A nanobody against Exosporium protein C

The target is Exosporium protein C, possibly just one domain of it, and the binder is a nanobody (VHH) of 115 residues.

Target sequence: MVRILDKSAVQSLSRFNPAKSFTIRRSPQKSGIATIAIRIPVNSQPNRVDLIASVGVRGVKGIGQVRFRVFRGNTEIFNTQQGIESTGSEQNYIVTFQAEDRNVKAGTHSYTVTAENRTANTRVDVVGPISFSGLAVKTRN

Starting nanobody: QVQLVESGGALVQPGGSLRLSCAASGFDLEHFENRWYRQAPGKEREWVAGMFGGGVFISYEDSVKGRFTISRDDARNTVYLQMNSLKPEDTAVYYCNVLFYPEYWGQGTQVTVSS

In silico complex, binder last:
């Protein structure tokens, strides 16, 4: 049986909106996509933090290889990569991923989704939607 | 409504200090990357400093490292730029921006560094 310890979520763009877009930075620079805070009470072991992110992106130039990462504080706990086309009907994507963090110590922890474009001479924009949520649960002893 | 209001710009002598403020309304700064930009006369707007991840990720343009410090007061929903050891080349209009609202630019705040 699991017990909810905390939940945090942000949804800054609830829809596709190219008018409020921003460009993903070229590696090794990162763009900060969303940050939430999760509180883990004392005596909450074992536990798990389930994280879900959705990021709407648009390829503007070339084929951008975008690395998405999830951090707890400055510790990377998850990454993935998506190639983003910029041609015709293939330029708009919704990139959705899950991450899990386990046995997180007591305290308040920031979780951050970042993005970086790993490809020279390309451009990928975030155009929304953007959502990021975390659910912390105490798992069975 | 999303609003960003910059303040604190002034005329200062070389070597002086200023603290710029950017008050946000309509959203919480803590969820998003906060940035400072500047634009000198006849030049394009350039990135100066950025902060995200609850303050875990902080970066600066090379020419301001060690002189400028970005910070945030979440209770006031305000991001700051502390500028020390100011030089004439720091003269510009300074703007704050939030990554998910890139089209929202206020009037900026003028910083002038001259004798």
């Amino acid at each position: 049986m699991v017990r909810i310890l905390d939940k945090s979520a942000v949804q800054s763009l609830s829809r596709f909106n190219p008018a409020k877009s921003f460009t993903i930075r070229r590696s090794p620079q990162k763009s900060g996509i969303a940050t939430i805070a999760i509180r883990i009470p004392v005596n909450s072991q074992p536990n798990r933090v389930d994280l879900i992110a959705s990021v709407g992106v648009r390829g503007v130039k070339g084929i951008g290889q975008v690395r998405f990462r999830v951090f707890r504080g400055n510790t990377e706990i998850f990454n993935t990569q998506q190639g983003i086309e910029s041609t015709g009907s293939e330029q708009n994507y919704i990139v959705t991923f899950q991450a899990e963090d386990r046995n997180v110590k007591a305290g308040t922890h920031s979780y951050t989704v970042t993005a970086e474009n790993r490809t020279a001479n390309t451009r990928v924009d975030v155009v929304g939607p953007i959502s990021f949520s975390g659910l912390a649960v105490k798992t069975r002893n | 409504q999303v609003q960003l209001v910059e303040s604190g710009g002034a005329l200062v002598q070389p070597g002086g200090s200023l603290r710029l403020s950017c008050a946000a309304s309509g959203f919480d700064l803590e969820h998003f990357e906060n940035r400072w930009y500047r634009q000198a006369p006849g030049k394009e707007r350039e990135w100066v400093a950025g902060m995200f991840g609850g303050g875990v990720f902080i970066s600066y343009e090379d020419s301001v490292k060690g002189r400028f410090t970005i910070s945030r007061d979440d209770a006031r929903n305000t991001v700051y730029l502390q500028m020390n050891s100011l030089k004439p080349e720091d003269t510009a209009v300074y703007y704050c921006n939030v990554l998910f609202y890139p089209e929202y630019w206020g009037q900026g705040t003028q910083v002038t560094v001259s004798s």

The site spans target strands, including Val10, Ser12, Gly32 to Thr35, Phe71 and Thr112, and loops bearing Lys20, Phe22 and Arg25. All three nanobody CDR loops reach it. Numbering is sequential along each chain rather than by an antibody scheme. Every structure, and every verdict on whether binding rises, falls or holds, is computed rather than measured. Each step edits the incumbent, the best nanobody so far, and is compared with it.

Step 1. With p.Phe52Leu and p.Pro102Asp, predicted affinity decreases sharply. In the incumbent, Phe52 in CDR2 covers target Lys30, Gly32, Thr112 and Thr114, while Pro102 in CDR3 rests against target Lys20. The variant cannot be placed reliably. Either the lost aromatic surface or a loop loosened by removing proline could be responsible.

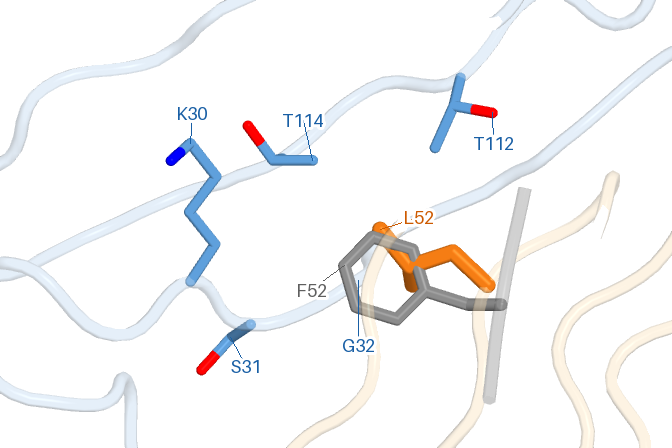
The p.Phe52Leu edit near target Lys30, Gly32, Thr112 and Thr114, with the old side chain gray, the new one orange and target residues blue. Each close-up shows one of several predicted models, with close polar atoms joined by dashes; the description keeps to bonds found in a majority of the models.

Step 2. The edit p.Phe57Arg scores far below the incumbent. The CDR2 phenylalanine lies against target Phe71 and Thr112, and with arginine no dependable complex emerges. A flexible, charged chain is probably a poor substitute for a ring on this patch.

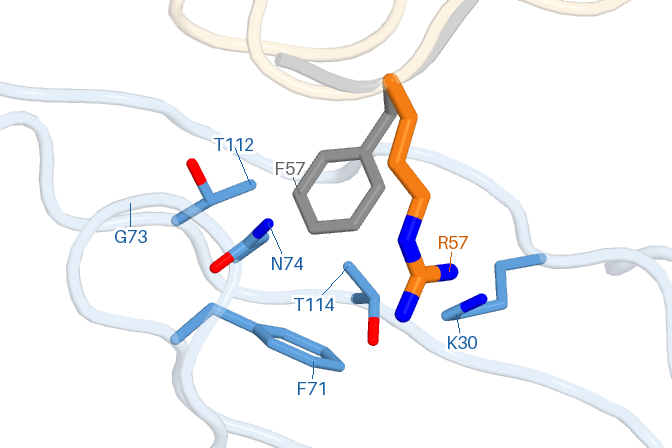
The p.Phe57Arg variant laid onto the earlier pose, near target Phe71 and Thr112.

Step 3. Together, p.Glu33Met and p.Gly54Lys are expected to hurt severely. Glu33 in CDR1 hydrogen-bonds to the backbone of target Gly32, a role methionine is ill suited to fill. Gly54 in CDR2 only grazes target Thr35 and Ser110. The variant's position is uncertain, and the two effects cannot be separated.

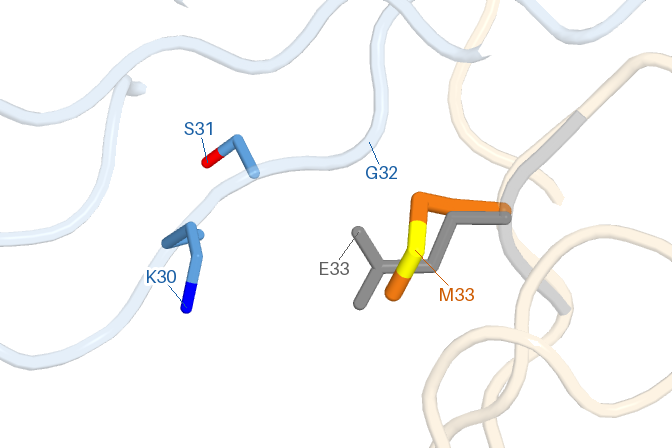
The p.Glu33Met edit laid onto the earlier pose, beside target Lys30, Ser31 and Gly32.

Step 4. Predicted affinity decreases with p.Arg35Asp and p.Phe100Tyr. Asp35 turns a like-charge approach to target Arg25 into a salt bridge, and binder Glu33 also pairs with that arginine. In CDR3, however, Tyr100 leaves phenylalanine's hydrophobic partners, target Phe22, Ile33 and Ile130, for Ser12 and Leu13, hydrogen-bonding to the Ser12 backbone. Binder Phe32 also loses target Val10. The lost nonpolar contact may outweigh the better charge pairing.

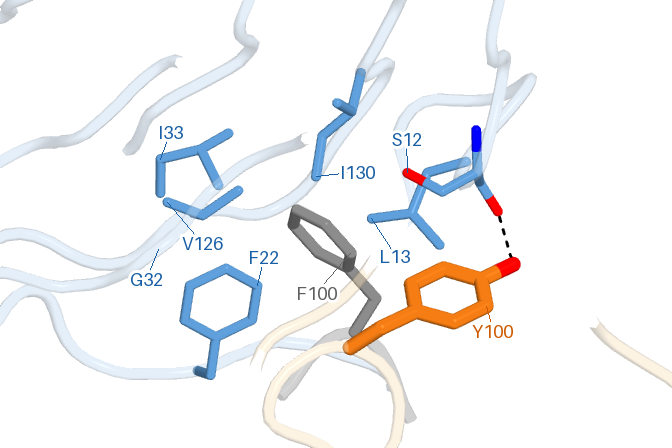
The p.Phe100Tyr edit among target Ser12, Leu13, Phe22, Ile33 and Ile130.

Step 5. A variant carrying p.Val56Asn and p.Leu99Ile scores below the incumbent. In CDR2, valine touches target Gly73 and Asn74, whereas the polar asparagine keeps only Gly73. In CDR3, Ile99 meets target Phe22 as leucine does. The visible loss is at position 56, but either edit could contribute.

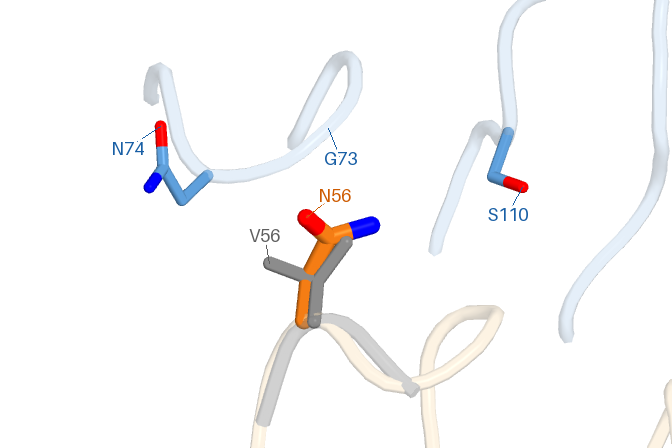
The p.Val56Asn edit beside target Gly73 and Asn74.

Step 6. Combining p.Phe32Gly with p.Gly54Gln brings a large decrease in predicted affinity. Glycine removes the CDR1 ring that sits against target Val10 and Ser12, while glutamine adds bulk near target Thr35 and Ser110. Either might disturb the fit, and no trustworthy arrangement is available to show which.

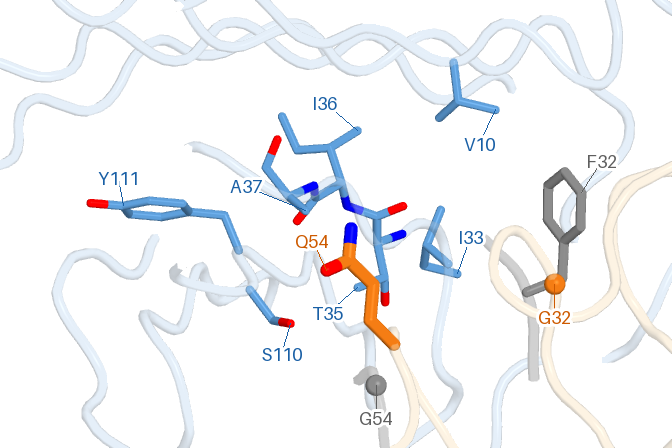
The p.Phe32Gly and p.Gly54Gln variant laid onto the earlier pose, near target Val10, Thr35 and Ser110.

Step 7. On its own, p.Glu33Leu is expected to hurt greatly. The complex is no longer modelled with confidence. Like methionine, leucine cannot reproduce glutamate's hydrogen bond to the target Gly32 backbone, which suggests that this position needs a polar partner.

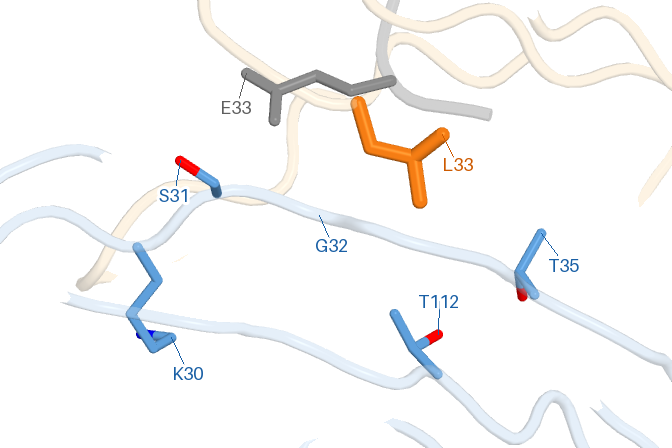
The p.Glu33Leu edit near target Lys30, Ser31 and Gly32.

Step 8. Predicted affinity decreases with p.His31Phe. In CDR1, His31 leans on target Val10 and hydrogen-bonds to the Thr35 backbone, both from its own backbone and from its side chain. Phenylalanine merely brushes target Thr35 and Ala37, and binder Phe32 loses Val10 too. A ring without histidine's nitrogens appears unable to hold the loop against this strand.

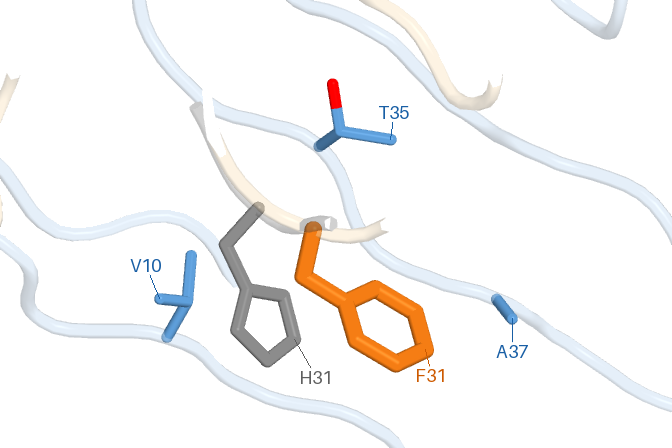
The p.His31Phe edit near target Val10, Thr35 and Ala37.

Step 9. The edit p.His31Tyr scores far below the incumbent. No reliable placement replaces histidine's contacts with target Val10 and Thr35. Tyrosine can hydrogen-bond, but its hydroxyl lies farther out, so histidine's size and geometry probably matter as well as its polarity.

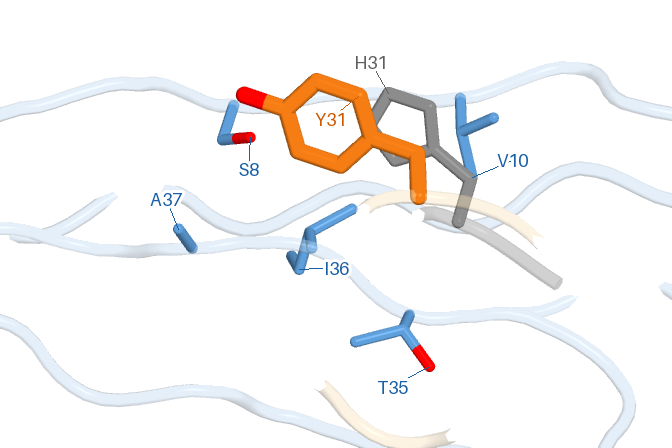
The p.His31Tyr edit near target Val10, Thr35 and Ile36.

Step 10. For p.Gly54Leu with p.Leu99Thr, the decrease in predicted affinity is steep, and the docking is unresolved. Leucine adds bulk near target Thr35 and Ser110, while threonine offers target Phe22 less hydrophobic surface. Position 54 may need glycine's small size or backbone freedom, although each replacement so far comes with a second edit.

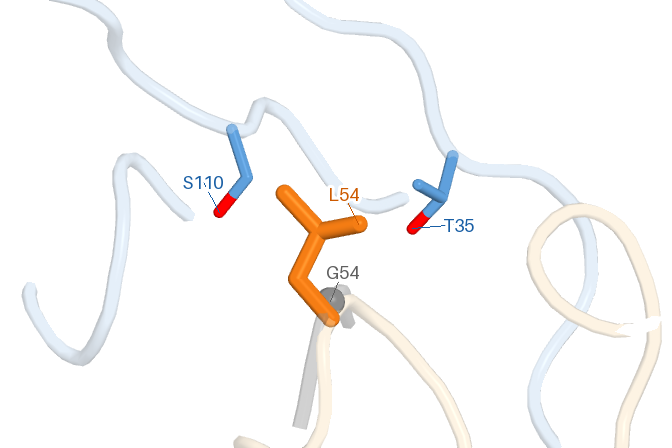
The p.Gly54Leu edit beside target Thr35 and Ser110.

Step 11. The pair p.Leu99Phe and p.Phe100Trp is expected to hurt badly. Both original residues meet target Phe22, and Phe100 also reaches Ile33 and Ile130. Enlarging both may overcrowd this hydrophobic patch, though the variant's structure is too uncertain to confirm it.

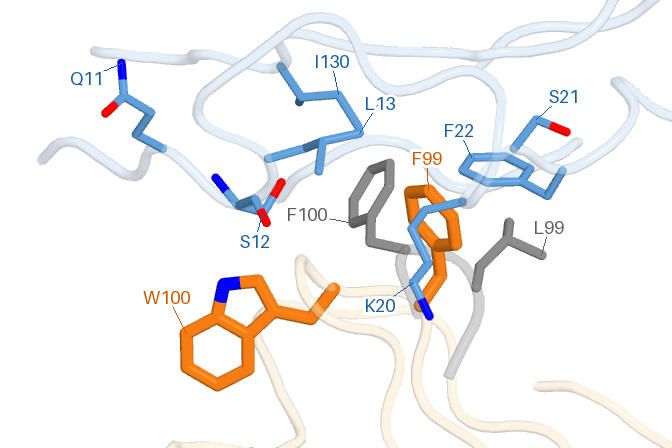
The p.Leu99Phe and p.Phe100Trp edits near target Phe22 and Ile130.

Step 12. Alone, p.Leu99Ile scores below the incumbent. Both isomers contact target Phe22, so the contacts do not explain the result. Branching closer to the backbone may fit less well. This edit could therefore account for some or all of the loss in step 5.

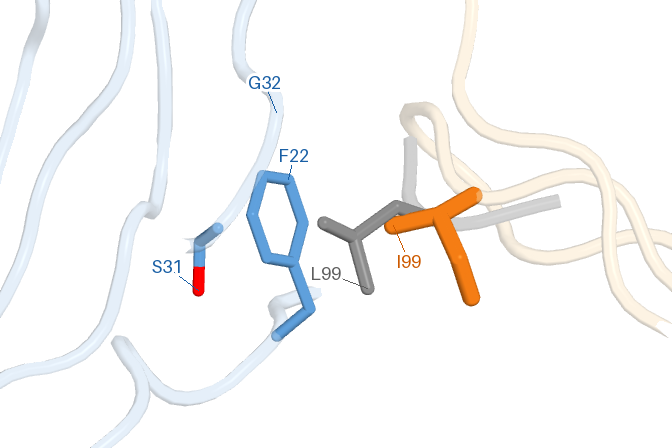
The p.Leu99Ile edit near target Phe22, Ser31 and Gly32.

Step 13. With p.Phe100Val and p.Glu103His, predicted affinity increases. Val100 keeps target Phe22 but gives up Ile33 and Ile130. In CDR3, His103 retains glutamate's contact with target Lys20 and adds a hydrogen bond to the Ala19 backbone. Binder Glu33 gains a salt bridge to target Arg25. A smaller residue may let the loops settle into these polar contacts, but neither edit can be credited alone. Both are carried forward in the new incumbent.

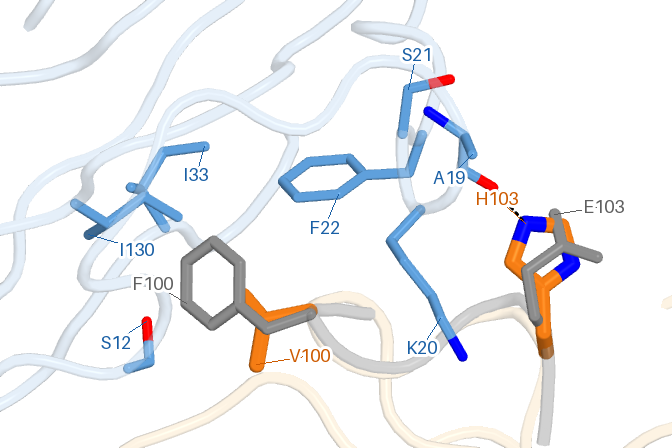
The p.Phe100Val and p.Glu103His edits near target Ala19, Lys20 and Phe22.

Step 14. Applied to this incumbent, p.Glu33Leu scores far below it. Glutamate now pairs with target Arg25 as well as touching Gly32 and bonding to its backbone. Leucine supplies neither charge nor a hydrogen-bond acceptor, and again the binder finds no convincing position.

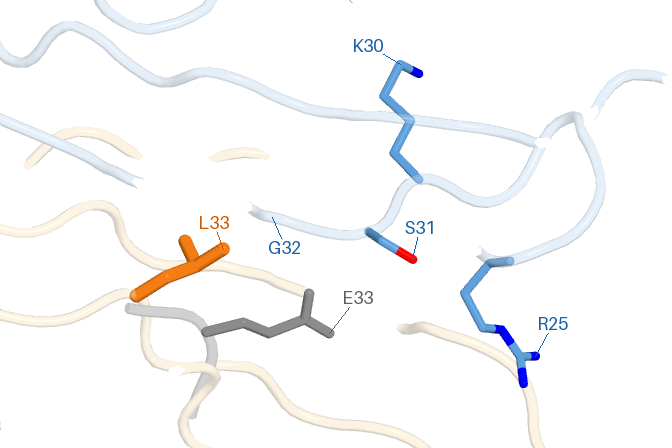
The p.Glu33Leu edit near target Arg25 and Gly32.

Step 15. The edit p.Glu30Tyr is expected to help. In CDR1, glutamate only skims target Thr35, whereas tyrosine lies along Thr35, Ile36 and Ala37. Binder Phe57 also gains contact with target Lys30. A broad ring plausibly suits this uncharged stretch of strand better than a carboxylate does. The edit is kept, and this design becomes the incumbent.

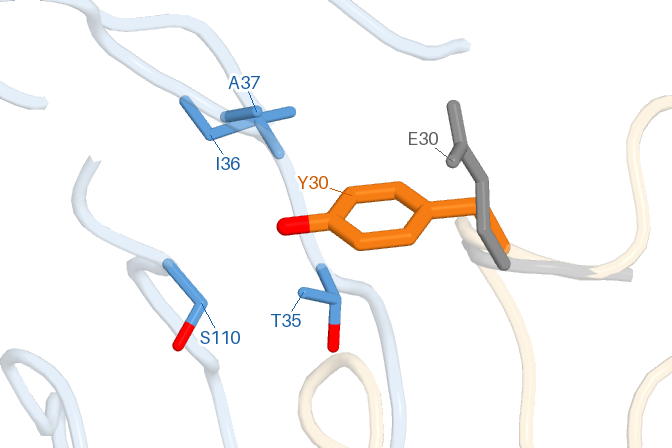
The p.Glu30Tyr edit beside target Thr35, Ile36 and Ala37.

Step 16. Predicted affinity decreases greatly with p.Phe57Thr and p.Leu99Trp. The nanobody adopts a different pose. Thr57 hydrogen-bonds to target Gln29 in place of phenylalanine's contacts with Lys30 and Phe71. Trp99 hardly reaches target Phe22, whereas leucine meets both Phe22 and Ser31. Shrinking one hydrophobic anchor while enlarging another may undo the original fit.

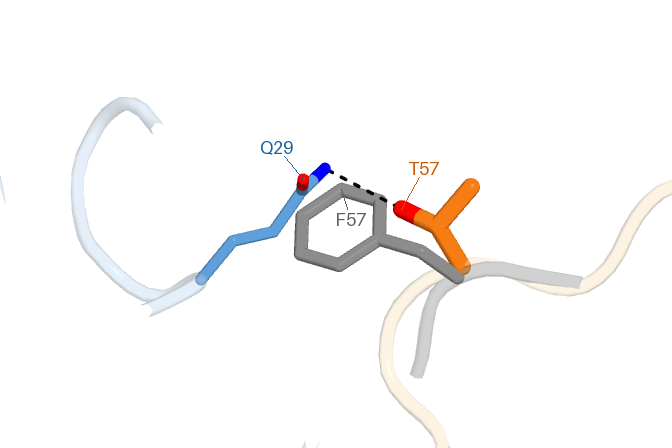
The p.Phe57Thr edit near target Gln29, with the old binder laid onto the new pose.

Step 17. Together, p.Phe52Thr and p.Gly53Leu score far below the incumbent, leaving no credible model of the complex. Threonine lacks the ring that covers target Gly32, Thr112 and Thr114. Leucine may obstruct the close approach that lets the Gly53 backbone hydrogen-bond to target Thr35. Their separate costs are unknown.

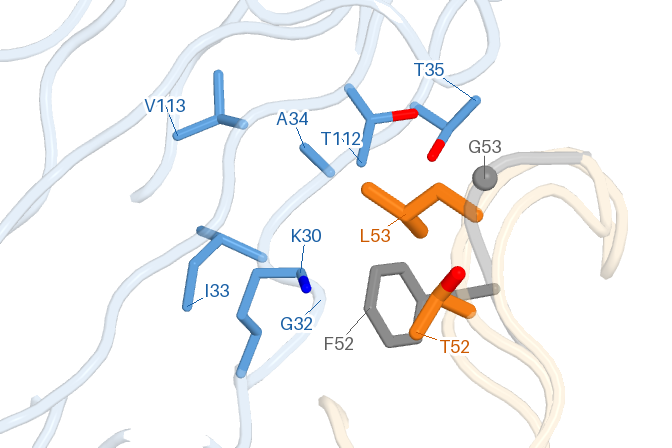
The p.Phe52Thr and p.Gly53Leu variant laid onto the earlier pose, near target Gly32, Thr35 and Thr112.

Step 18. The combination of p.Val56Leu and p.Val100Phe is expected to hurt. Leu56 keeps target Gly73 but loses Asn74, and Phe100 meets target Ser12 instead of Phe22. Binder Tyr101 gains target Lys20, but His103 loses both Lys20 and its bond to Ala19, and binder Phe57 loses target Lys30. The larger ring may displace CDR3, although the edit at position 56 could share the blame.

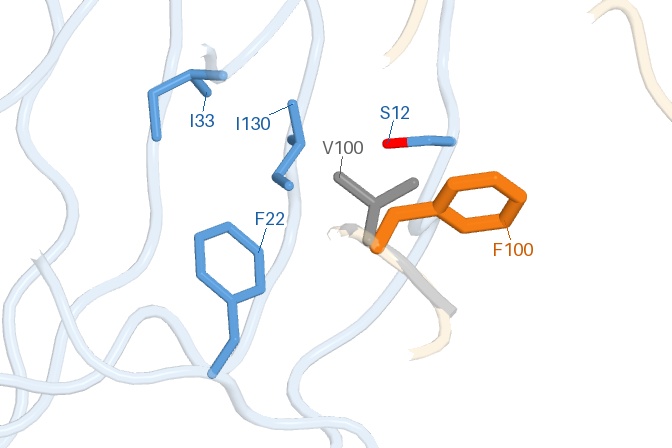
The p.Val100Phe edit near target Ser12, Phe22, Ile33 and Ile130.

The best design overall is that of step 15, carrying p.Glu30Tyr, p.Phe100Val and p.Glu103His. Its predicted affinity is far above that of the start, and its interface is modelled with confidence.

Final nanobody: QVQLVESGGALVQPGGSLRLSCAASGFDLYHFENRWYRQAPGKEREWVAGMFGGGVFISYEDSVKGRFTISRDDARNTVYLQMNSLKPEDTAVYYCNVLVYPHYWGQGTQVTVSS

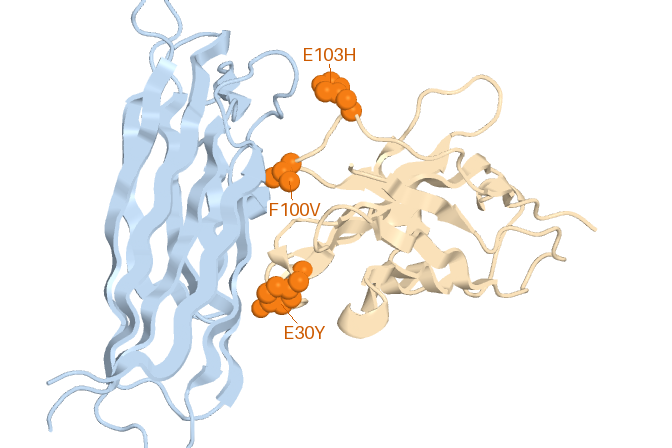
The whole final complex, with the target pale blue, the binder pale orange and side chains that differ from the start as orange spheres.

Against this target, the predictions favor a binder that combines backbone hydrogen bonds with closely fitted hydrophobic side chains. In CDR1, single edits support tyrosine at position 30 along target Thr35 to Ala37, histidine at 31 bonding to Thr35, and glutamate at 33 engaging Gly32 and Arg25. In CDR2, they support phenylalanine at 57 against target Phe71, and in CDR3, leucine at 99 against target Phe22.

On the weaker evidence of paired edits, the predictions also favor binder aromatics at 32 and 52, glycines at 53 and 54, a compact valine at 56, and Val100 together with His103 at the target loop from Ala19 to Phe22. They disfavor larger rings at 31, hydrophobic replacements at 33, arginine or threonine at 57, and added bulk at 99 and 100. A new salt bridge to target Arg25 does not guarantee a predicted gain when nonpolar contacts are lost alongside it.